# Exploring a minibinder for a Rhizobium MEKHLA domain

A phenylalanine on a loop is the landmark of this site, which lies on a MEKHLA domain-containing protein from an unclassified Rhizobium. Facing it is a helical minibinder of 69 residues.

Target sequence: MRTELPEPTGLAIDPEFFKLLMGSFLRLVGRPLLEMGNGQSFGPDSLYRSTSTVILAHDTAPDPRFIYANIAAQQRFEYAWDEFIGMPSRLSAEAPDRAERQSLLEAVEHQGFIADYRGIRVKKSGKRFWMEHGVVWQLIDEAGDRHGQAAAFSSWTDL

Starting binder: QRRPTRRERRQERLAARLLRALLYVYRNRGNFSESEIEVFLSLFRDFLRYTDNASVVAAIRAFMLRMRQ

The two are predicted to dock like this:
Amino acid sequence: MRTELPEPTGLAIDPEFFKLLMGSFLRLVGRPLLEMGNGQSFGPDSLYRSTSTVILAHDTAPDPRFIYANIAAQQRFEYAWDEFIGMPSRLSAEAPDRAERQSLLEAVEHQGFIADYRGIRVKKSGKRFWMEHGVVWQLIDEAGDRHGQAAAFSSWTDL
Amino acid sequence: QRRPTRRERRQERLAARLLRALLYVYRNRGNFSESEIEVFLSLFRDFLRYTDNASVVAAIRAFMLRMRQ
């Protein structure tokens, strides 16, 4: 028996989280997070159901855990929503080398994001891939409070 | 004088980047659907609740007026 994906719940359909994702990216990066041009209504569902752009977010805990993963993320990393949410984000990535880590820390400290970021990611199966041209940004709301960190990418190279 | 808090510095950086985002959306307005434009306008409007910078407020209001043209 094949299990269908459950109806989206939690942050996947939350209009306030949608505004945080879209708004923080727009304010920090200076352009909209997604290219949507299909004439469909643009909202939480359109972000969540995208199959072309992986979108992930984790919280601010000392060992950050995923709080959001859209359909593209679930497909790419091979985790369903219920497996992704609460998982330590470090389990989905290989540690960057020293130079790469320094560059990431400097960009995030200075401007709140890094673009054109390349890093190795790890799927549930253990298979690895390069995330290509990723954007990693701080989830900073209109008041300036930080709620987590997000990443988005639309291309990869399988290892 | 009092040094700004980490939160206040973050807010100032967000305000400075807002003008860049307004220009981007305006320059590329023909590439977005009506639904997308409405979301972007909502995001800029929501920022008005958290800024008292007169120049930023004026910029957002002028942009919103132009987008209605």

The structures and binding effects described here may be plausible, but all are computed and none is measured. Each variant is made from, and compared with, the best design so far, called the template. Substitutions are always in the binder, and the residues they contact belong to the target.

## Variant 1: F44Y

Phe44, in the binder's second helix, rests against target Leu26. Is F44Y going to bind worse?

Prediction: Yes, far worse, with no reliable binding arrangement. The added hydroxyl may be unwelcome in this hydrophobic spot.

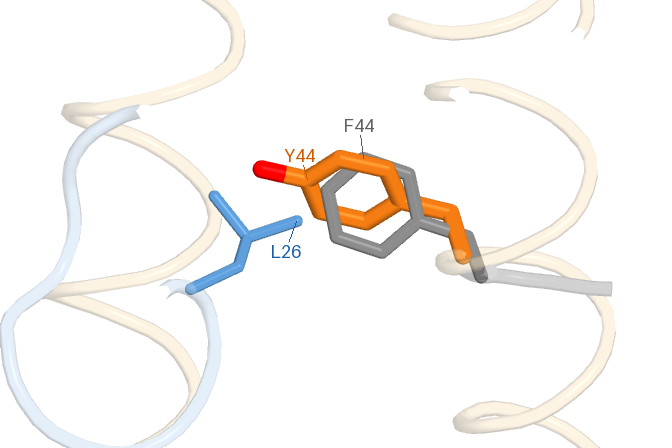
F44Y near target Leu26, with the old side chain gray, the new one orange and target residues blue. Here and below, any dashes link polar atoms that lie close in one sampled model; the text goes by what most predictions agree on, which may be fewer bonds.

## Variant 2: L14Y/E36I/F47D

Leu14, in the first helix, contacts target Leu28 and Ile140. In the second, Glu36 meets target Met36 and Phe42, and Phe47 meets Arg27 and Glu142. Where does L14Y/E36I/F47D land relative to the template?

Prediction: Far below it, and its placement is uncertain. Aspartate near target Glu142 could be repelled, though no substitution is isolated.

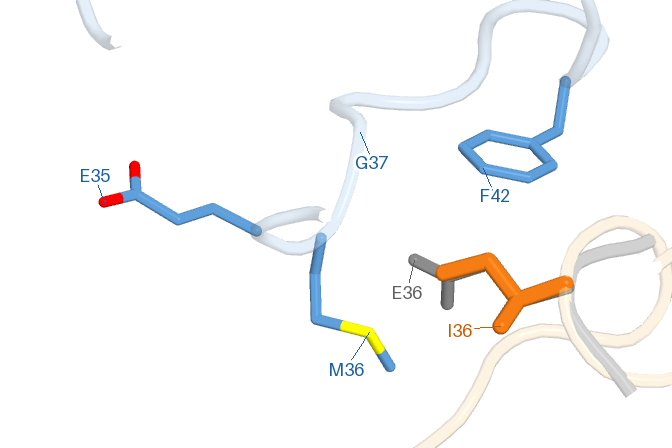
E36I with target Glu35, Met36, Gly37 and Phe42.

## Variant 3: Y50E

Tyr50, further along the second helix, lies against target Glu142 and Ala143. Does binding get worse or better with Y50E?

Prediction: Much worse, most likely. No dependable complex emerges, perhaps because a broad ring gives way to a negative charge beside another.

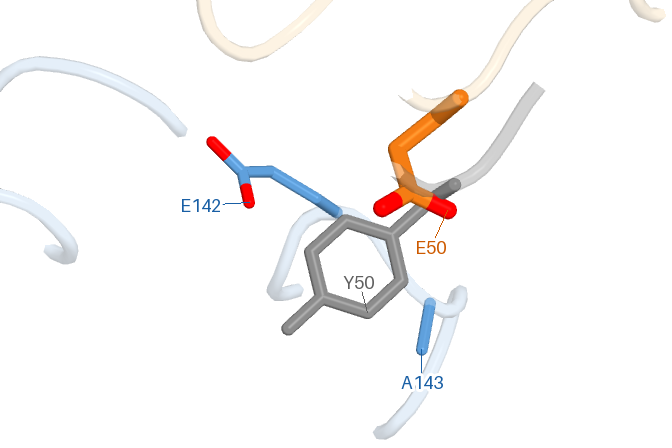
Y50E beside target Glu142 and Ala143.

## Variant 4: Q11E/Y24E/E36H

In the first helix, Gln11 hydrogen-bonds to the backbone of target Glu142, and Tyr24 covers Arg31 and Pro32. Binder Glu36 touches target Met36 and Phe42. Does Q11E/Y24E/E36H raise binding?

Prediction: It doesn't; it lowers it. His36 keeps both partners, but Glu11 has no lasting contact and Glu24 only grazes the target. Those losses plausibly contribute.

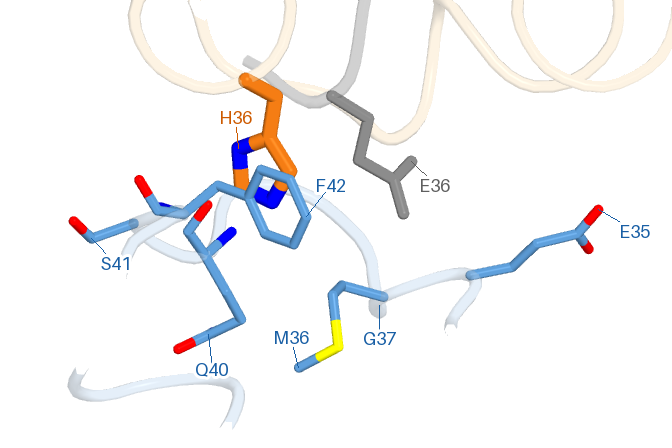
E36H among target Glu35, Met36 and Phe42.

## Variant 5: R7K/E36M/F47Y

Binder Arg7 makes a salt bridge with target Asp145 and a hydrogen bond to the Ala143 backbone. Glu36 meets target Met36 and Phe42, while Phe47 meets Arg27 and Glu142. Does R7K/E36M/F47Y make a better or a worse binder?

Prediction: A far better binder, which becomes the template. Lys7 lets go of the target, and Tyr47 keeps the same partners. The binder's Met36 adds target Glu35, which binder Tyr24 and Phe32 now also reach, Tyr24 with a hydrogen bond. Removing an acid near Glu35 may relieve repulsion, but the three substitutions share the credit.

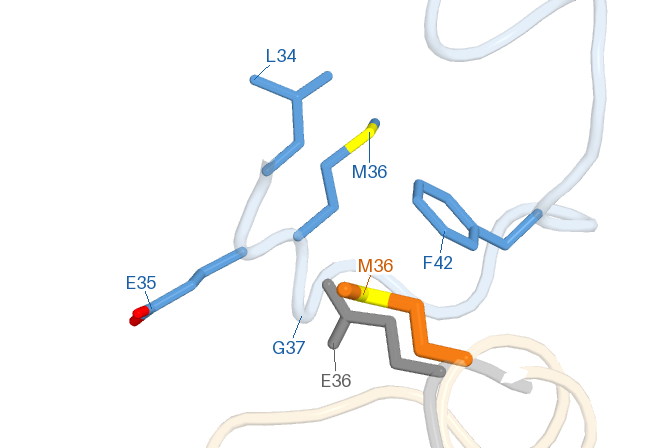
E36M against target Glu35, Met36 and Phe42.

## Variant 6: N31I/S33V/S35Y

Around the binder's connecting loop, Asn31 has no stable partner and Ser33 brushes target Gly39 and Gln40. Ser35 touches Ser41 and Phe42, hydrogen-bonding to the latter's backbone. Say we engineer in N31I/S33V/S35Y: gain, loss or no real change?

Prediction: A large loss, without a trustworthy docking position. Tyrosine may be too bulky for serine's place, though the other substitutions could also disturb the turn.

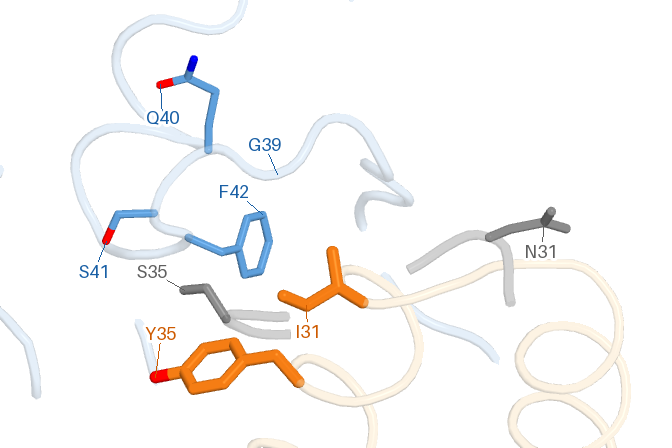
S35Y and N31I, laid onto the earlier design's pose, near target Gln40, Ser41 and Phe42.

## Variant 7: R17V/V39E/F40M

Binder Arg17 contacts target Phe113 and hydrogen-bonds to the Gln111 backbone. Val39 sits against Phe18 and Phe42, and Phe40 against Pro32. Is R17V/V39E/F40M going to bind worse?

Prediction: Yes, far worse, and the binder finds no convincing fit. A charge pressed against two phenylalanines is one suspect among the three.

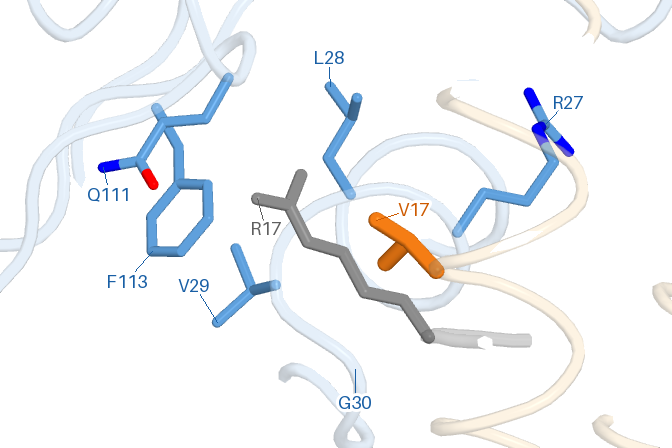
R17V near target Leu28, Gln111 and Phe113.

## Variant 8: R13E/M36D/F40L

Binder Arg13 skims target His110, its Met36 contacts target Glu35, Met36 and Phe42, and Phe40 meets Pro32. Where does R13E/M36D/F40L land?

Prediction: Far below the template, with the complex left in doubt. Returning an acid to the neighborhood of target Glu35 and removing a ring could both hurt.

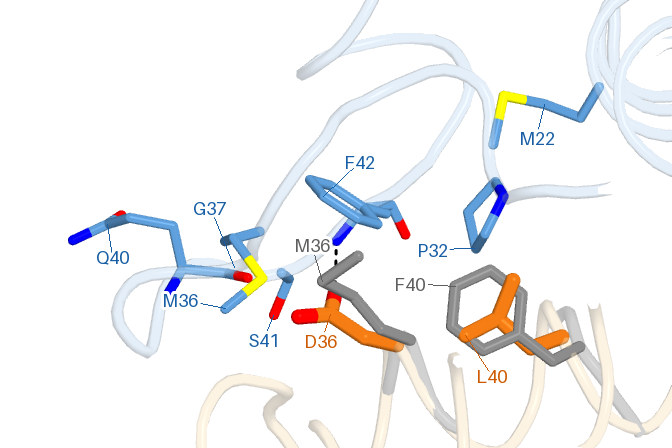
M36D and F40L with target Met22, Pro32, Met36 and Phe42.

## Variant 9: R17K

Arg17 reaches from the first helix to target Phe113 and the Gln111 backbone. Does binding get worse or better with R17K?

Prediction: Most likely neither, so the template stays. Lys17 preserves the hydrogen bond and trades Phe113 for Leu28, suggesting that either long, positive side chain can serve.

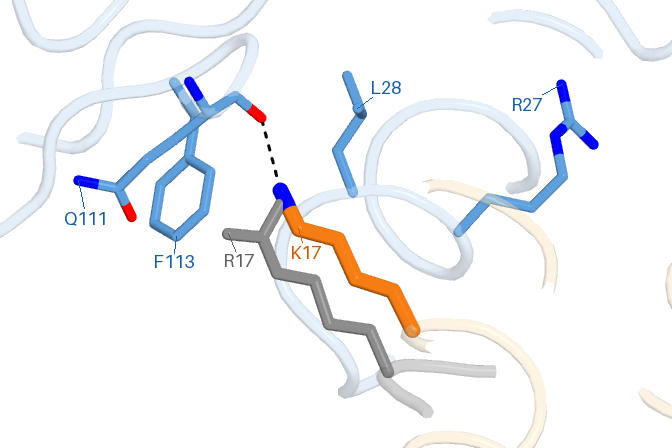
R17K among target Arg27, Leu28, Gln111 and Phe113.

## Variant 10: N31Y/S35I/M36K

Binder Asn31 lacks a regular partner, Ser35 hydrogen-bonds to the backbone of target Phe42, and Met36 lies against target Glu35, Met36 and Phe42. Does N31Y/S35I/M36K raise binding?

Prediction: It doesn't; it lowers it sharply, leaving no clear binding mode. Isoleucine cannot make serine's side-chain hydrogen bond, and lysine may suit the hydrophobic neighbors poorly, but the effects are inseparable.

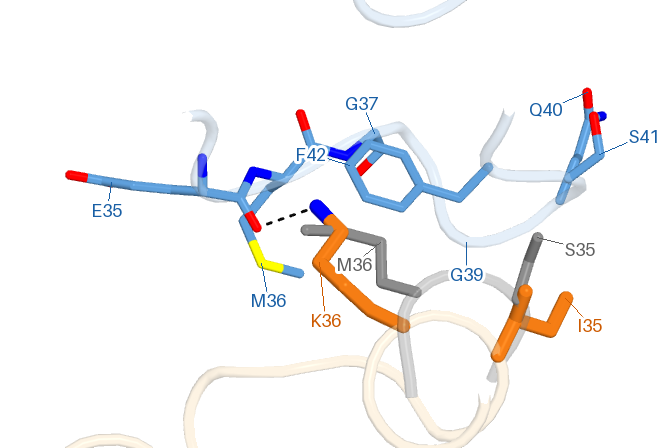
M36K and S35I near target Glu35, Met36, Ser41 and Phe42.

## Variant 11: L14R/F32P/F40L

Binder Leu14 now just brushes target Arg27 and Leu28. Phe32, in the loop, leans on Glu35, and Phe40 on Pro32. Does L14R/F32P/F40L make a better or a worse binder?

Prediction: A far worse binder, with no credible placement. Two rings disappear and proline may reshape the loop, so the cause is ambiguous.

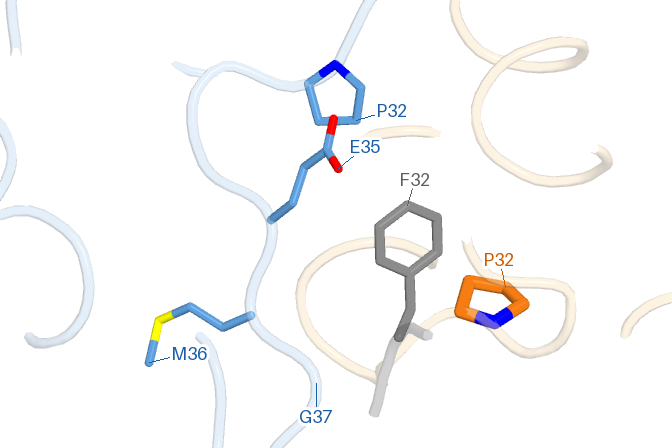
F32P, laid onto the earlier design's pose, near target Pro32 and Glu35.

## Variant 12: F32L

Binder Phe32 lays its ring against target Glu35. Say we engineer in F32L alone: gain, loss or no real change?

Prediction: A large loss. Leu32 makes only glancing contact with target Asn38, and binder Tyr47 loses Glu142. The ring may help seat the whole binder in a way that hydrophobicity alone cannot.

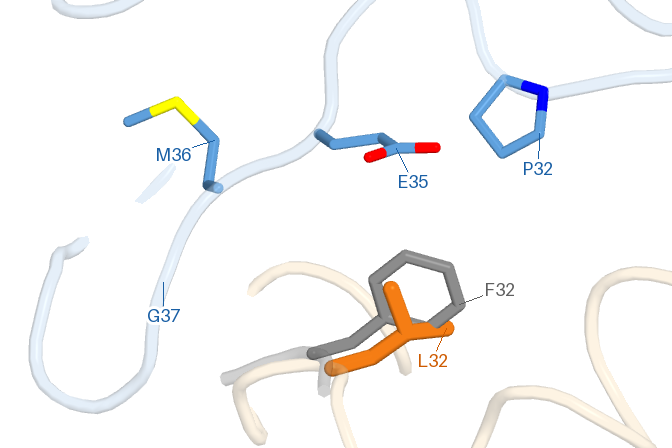
F32L beside target Pro32, Glu35 and Met36.

## Variant 13: L14E

Binder Leu14 makes only light contact with target Arg27 and Leu28. Is L14E going to bind worse?

Prediction: No, better, and it becomes the template. Glu14 has no persistent target partner, so the contacts do not explain the gain. An acid might suit the arginine-rich first helix.

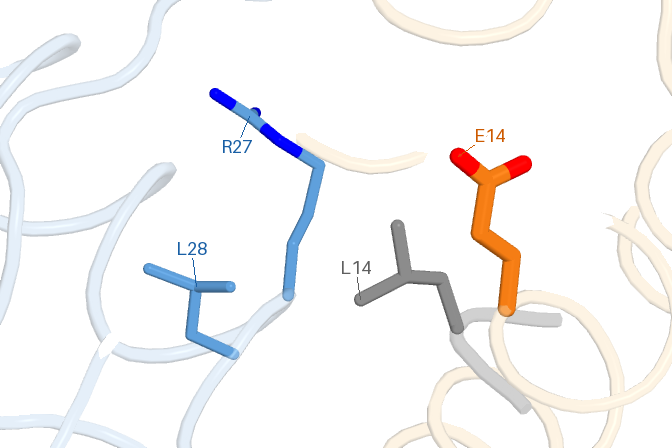
L14E near target Arg27 and Leu28.

## Variant 14: F44Y

In this template, binder Phe44 still rests on target Leu26. Where does F44Y land?

Prediction: Far below it. Tyr44 keeps Leu26, but binder Tyr24 loses target Arg31 and Tyr47 loses Glu142. Accommodating the hydroxyl may shift the binder's helices.

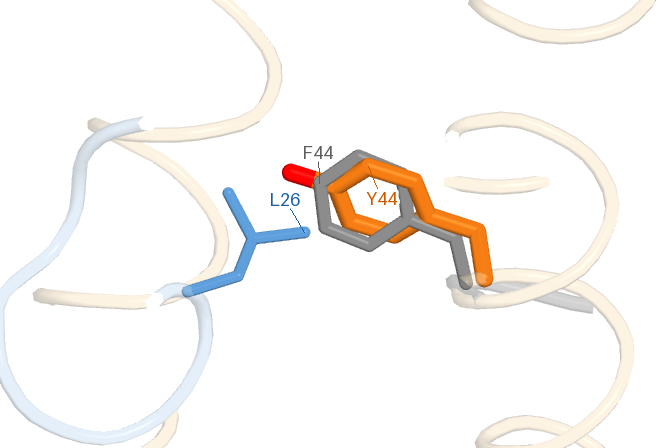
F44Y against target Leu26.

## Variant 15: F40Y

Binder Phe40 now touches both Met22 and Pro32 of the target. Does binding get worse or better with F40Y?

Prediction: Worse, most likely. Tyr40 adds Leu26 and a hydrogen bond to the Leu34 backbone. Meanwhile the first helix gains some contacts, but its Ala21 loses target Leu26 and Gly30, and its Tyr24 loses Arg31. The new bond may come at the cost of fit elsewhere.

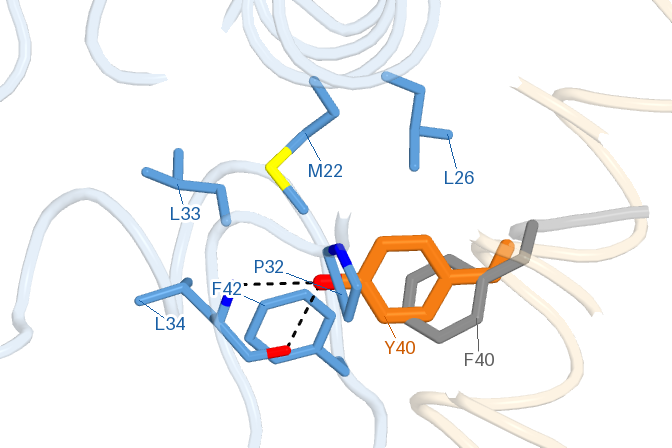
F40Y among target Met22, Leu26, Pro32 and Leu34.

## Variant 16: R17K/L18M/Y50E

Binder Arg17 now lies on target Leu28, Leu18 has no consistent partner, and Tyr50 covers Glu142 and Ala143. Does R17K/L18M/Y50E raise binding?

Prediction: It doesn't; it lowers it greatly, and the docking is unresolved. Y50E is the likeliest cause, given its earlier result and the neutrality of R17K alone.

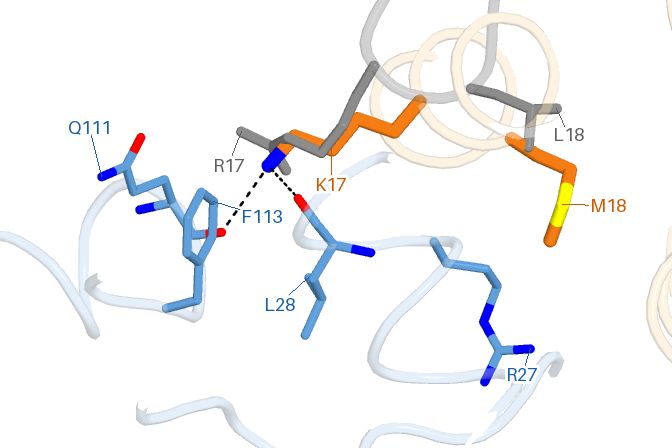
R17K and L18M near target Arg27, Leu28, Gln111 and Phe113.

## Variant 17: A15N/L18M/F40Y

Neither Ala15 nor Leu18, in the first helix, holds a target contact, while Phe40 meets target Met22 and Pro32. Does A15N/L18M/F40Y make a better or a worse binder?

Prediction: Neither; it stays comparable, and the template is kept. Tyr40 again bonds to the Leu34 backbone, Asn15 stays free, and Met18 reaches target Leu26 and Arg27. That packing may offset the cost of F40Y, although L18M is not isolated.

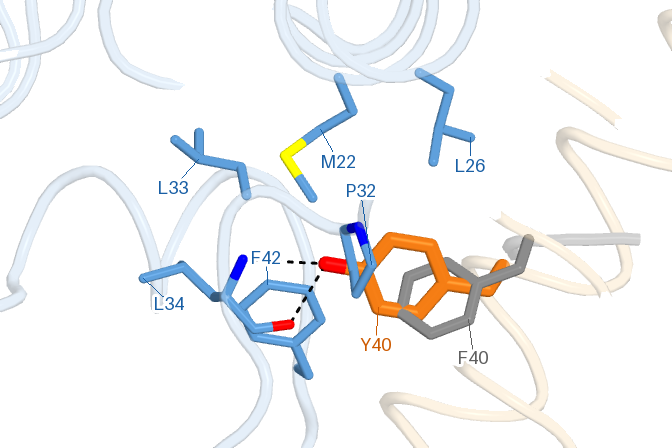
F40Y with target Met22, Leu26, Pro32 and Leu34.

## Variant 18: Y50E

Binder Tyr50 remains against target Glu142 and Ala143. Say we engineer Y50E into this template: gain, loss or no real change?

Prediction: A large loss. Glu50 touches the same residues, which points to chemistry: probably less packing surface, plus repulsion from Glu142.

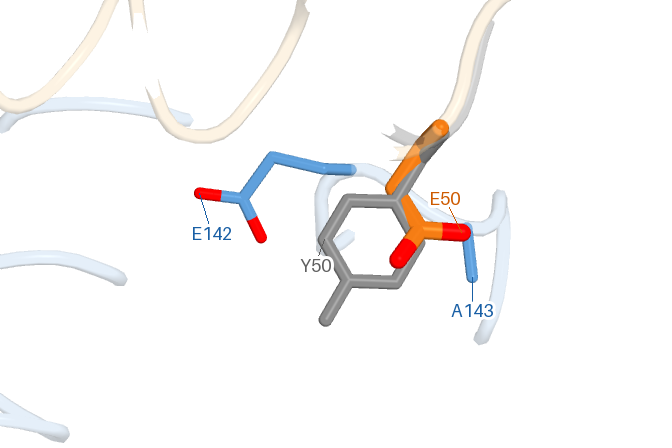
Y50E against target Glu142 and Ala143.

## What the target asks of a binder

The best design is variant 13, carrying R7K/L14E/E36M/F47Y. Its modelled interface is confident, and it is predicted to bind far better than the starting design.

Final binder: QRRPTRKERRQEREAARLLRALLYVYRNRGNFSESMIEVFLSLFRDYLRYTDNASVVAAIRAFMLRMRQ

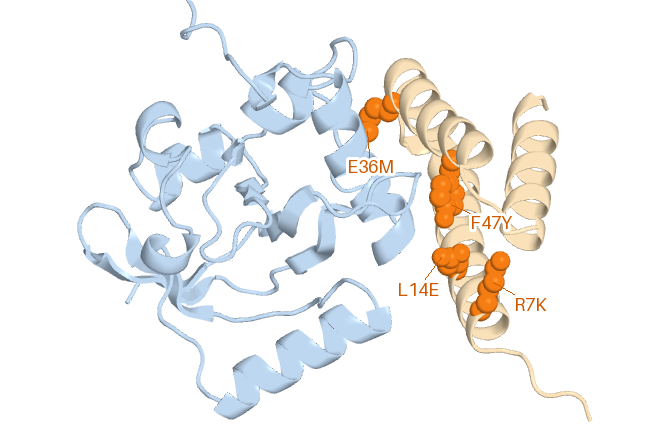
The whole final complex, with the target pale blue, the binder pale orange and side chains that differ from the start as orange spheres.

The predictions favor a hydrophobic face on the binder's second helix, where Val39, Phe40, Leu43 and Phe44 cover target Phe18, Met22, Leu26, Pro32 and Phe42. Phenylalanine is preferred to tyrosine at binder position 44 and, less strictly, at 40.

Along the target's loop, the favored design places Tyr24, Phe32 and an uncharged Met36 against target Glu35, with a small Ser35 bonding to the Phe42 backbone. Only Phe32 is tested alone among these. At the other end, binder Tyr47 and Tyr50 lay rings against target Glu142, and Asp46 pairs with target Lys19. On the first helix, Ala21 fits against target Leu26 and Gly30, position 17 accepts arginine or lysine, and glutamate outperforms leucine at 14.

Above all, the predictions argue against an acid at binder position 50, a hydroxyl at 44 and losing the ring at 32. Charges at 36 or 39 and bulk at 35 also look risky, though that evidence comes only from combined substitutions.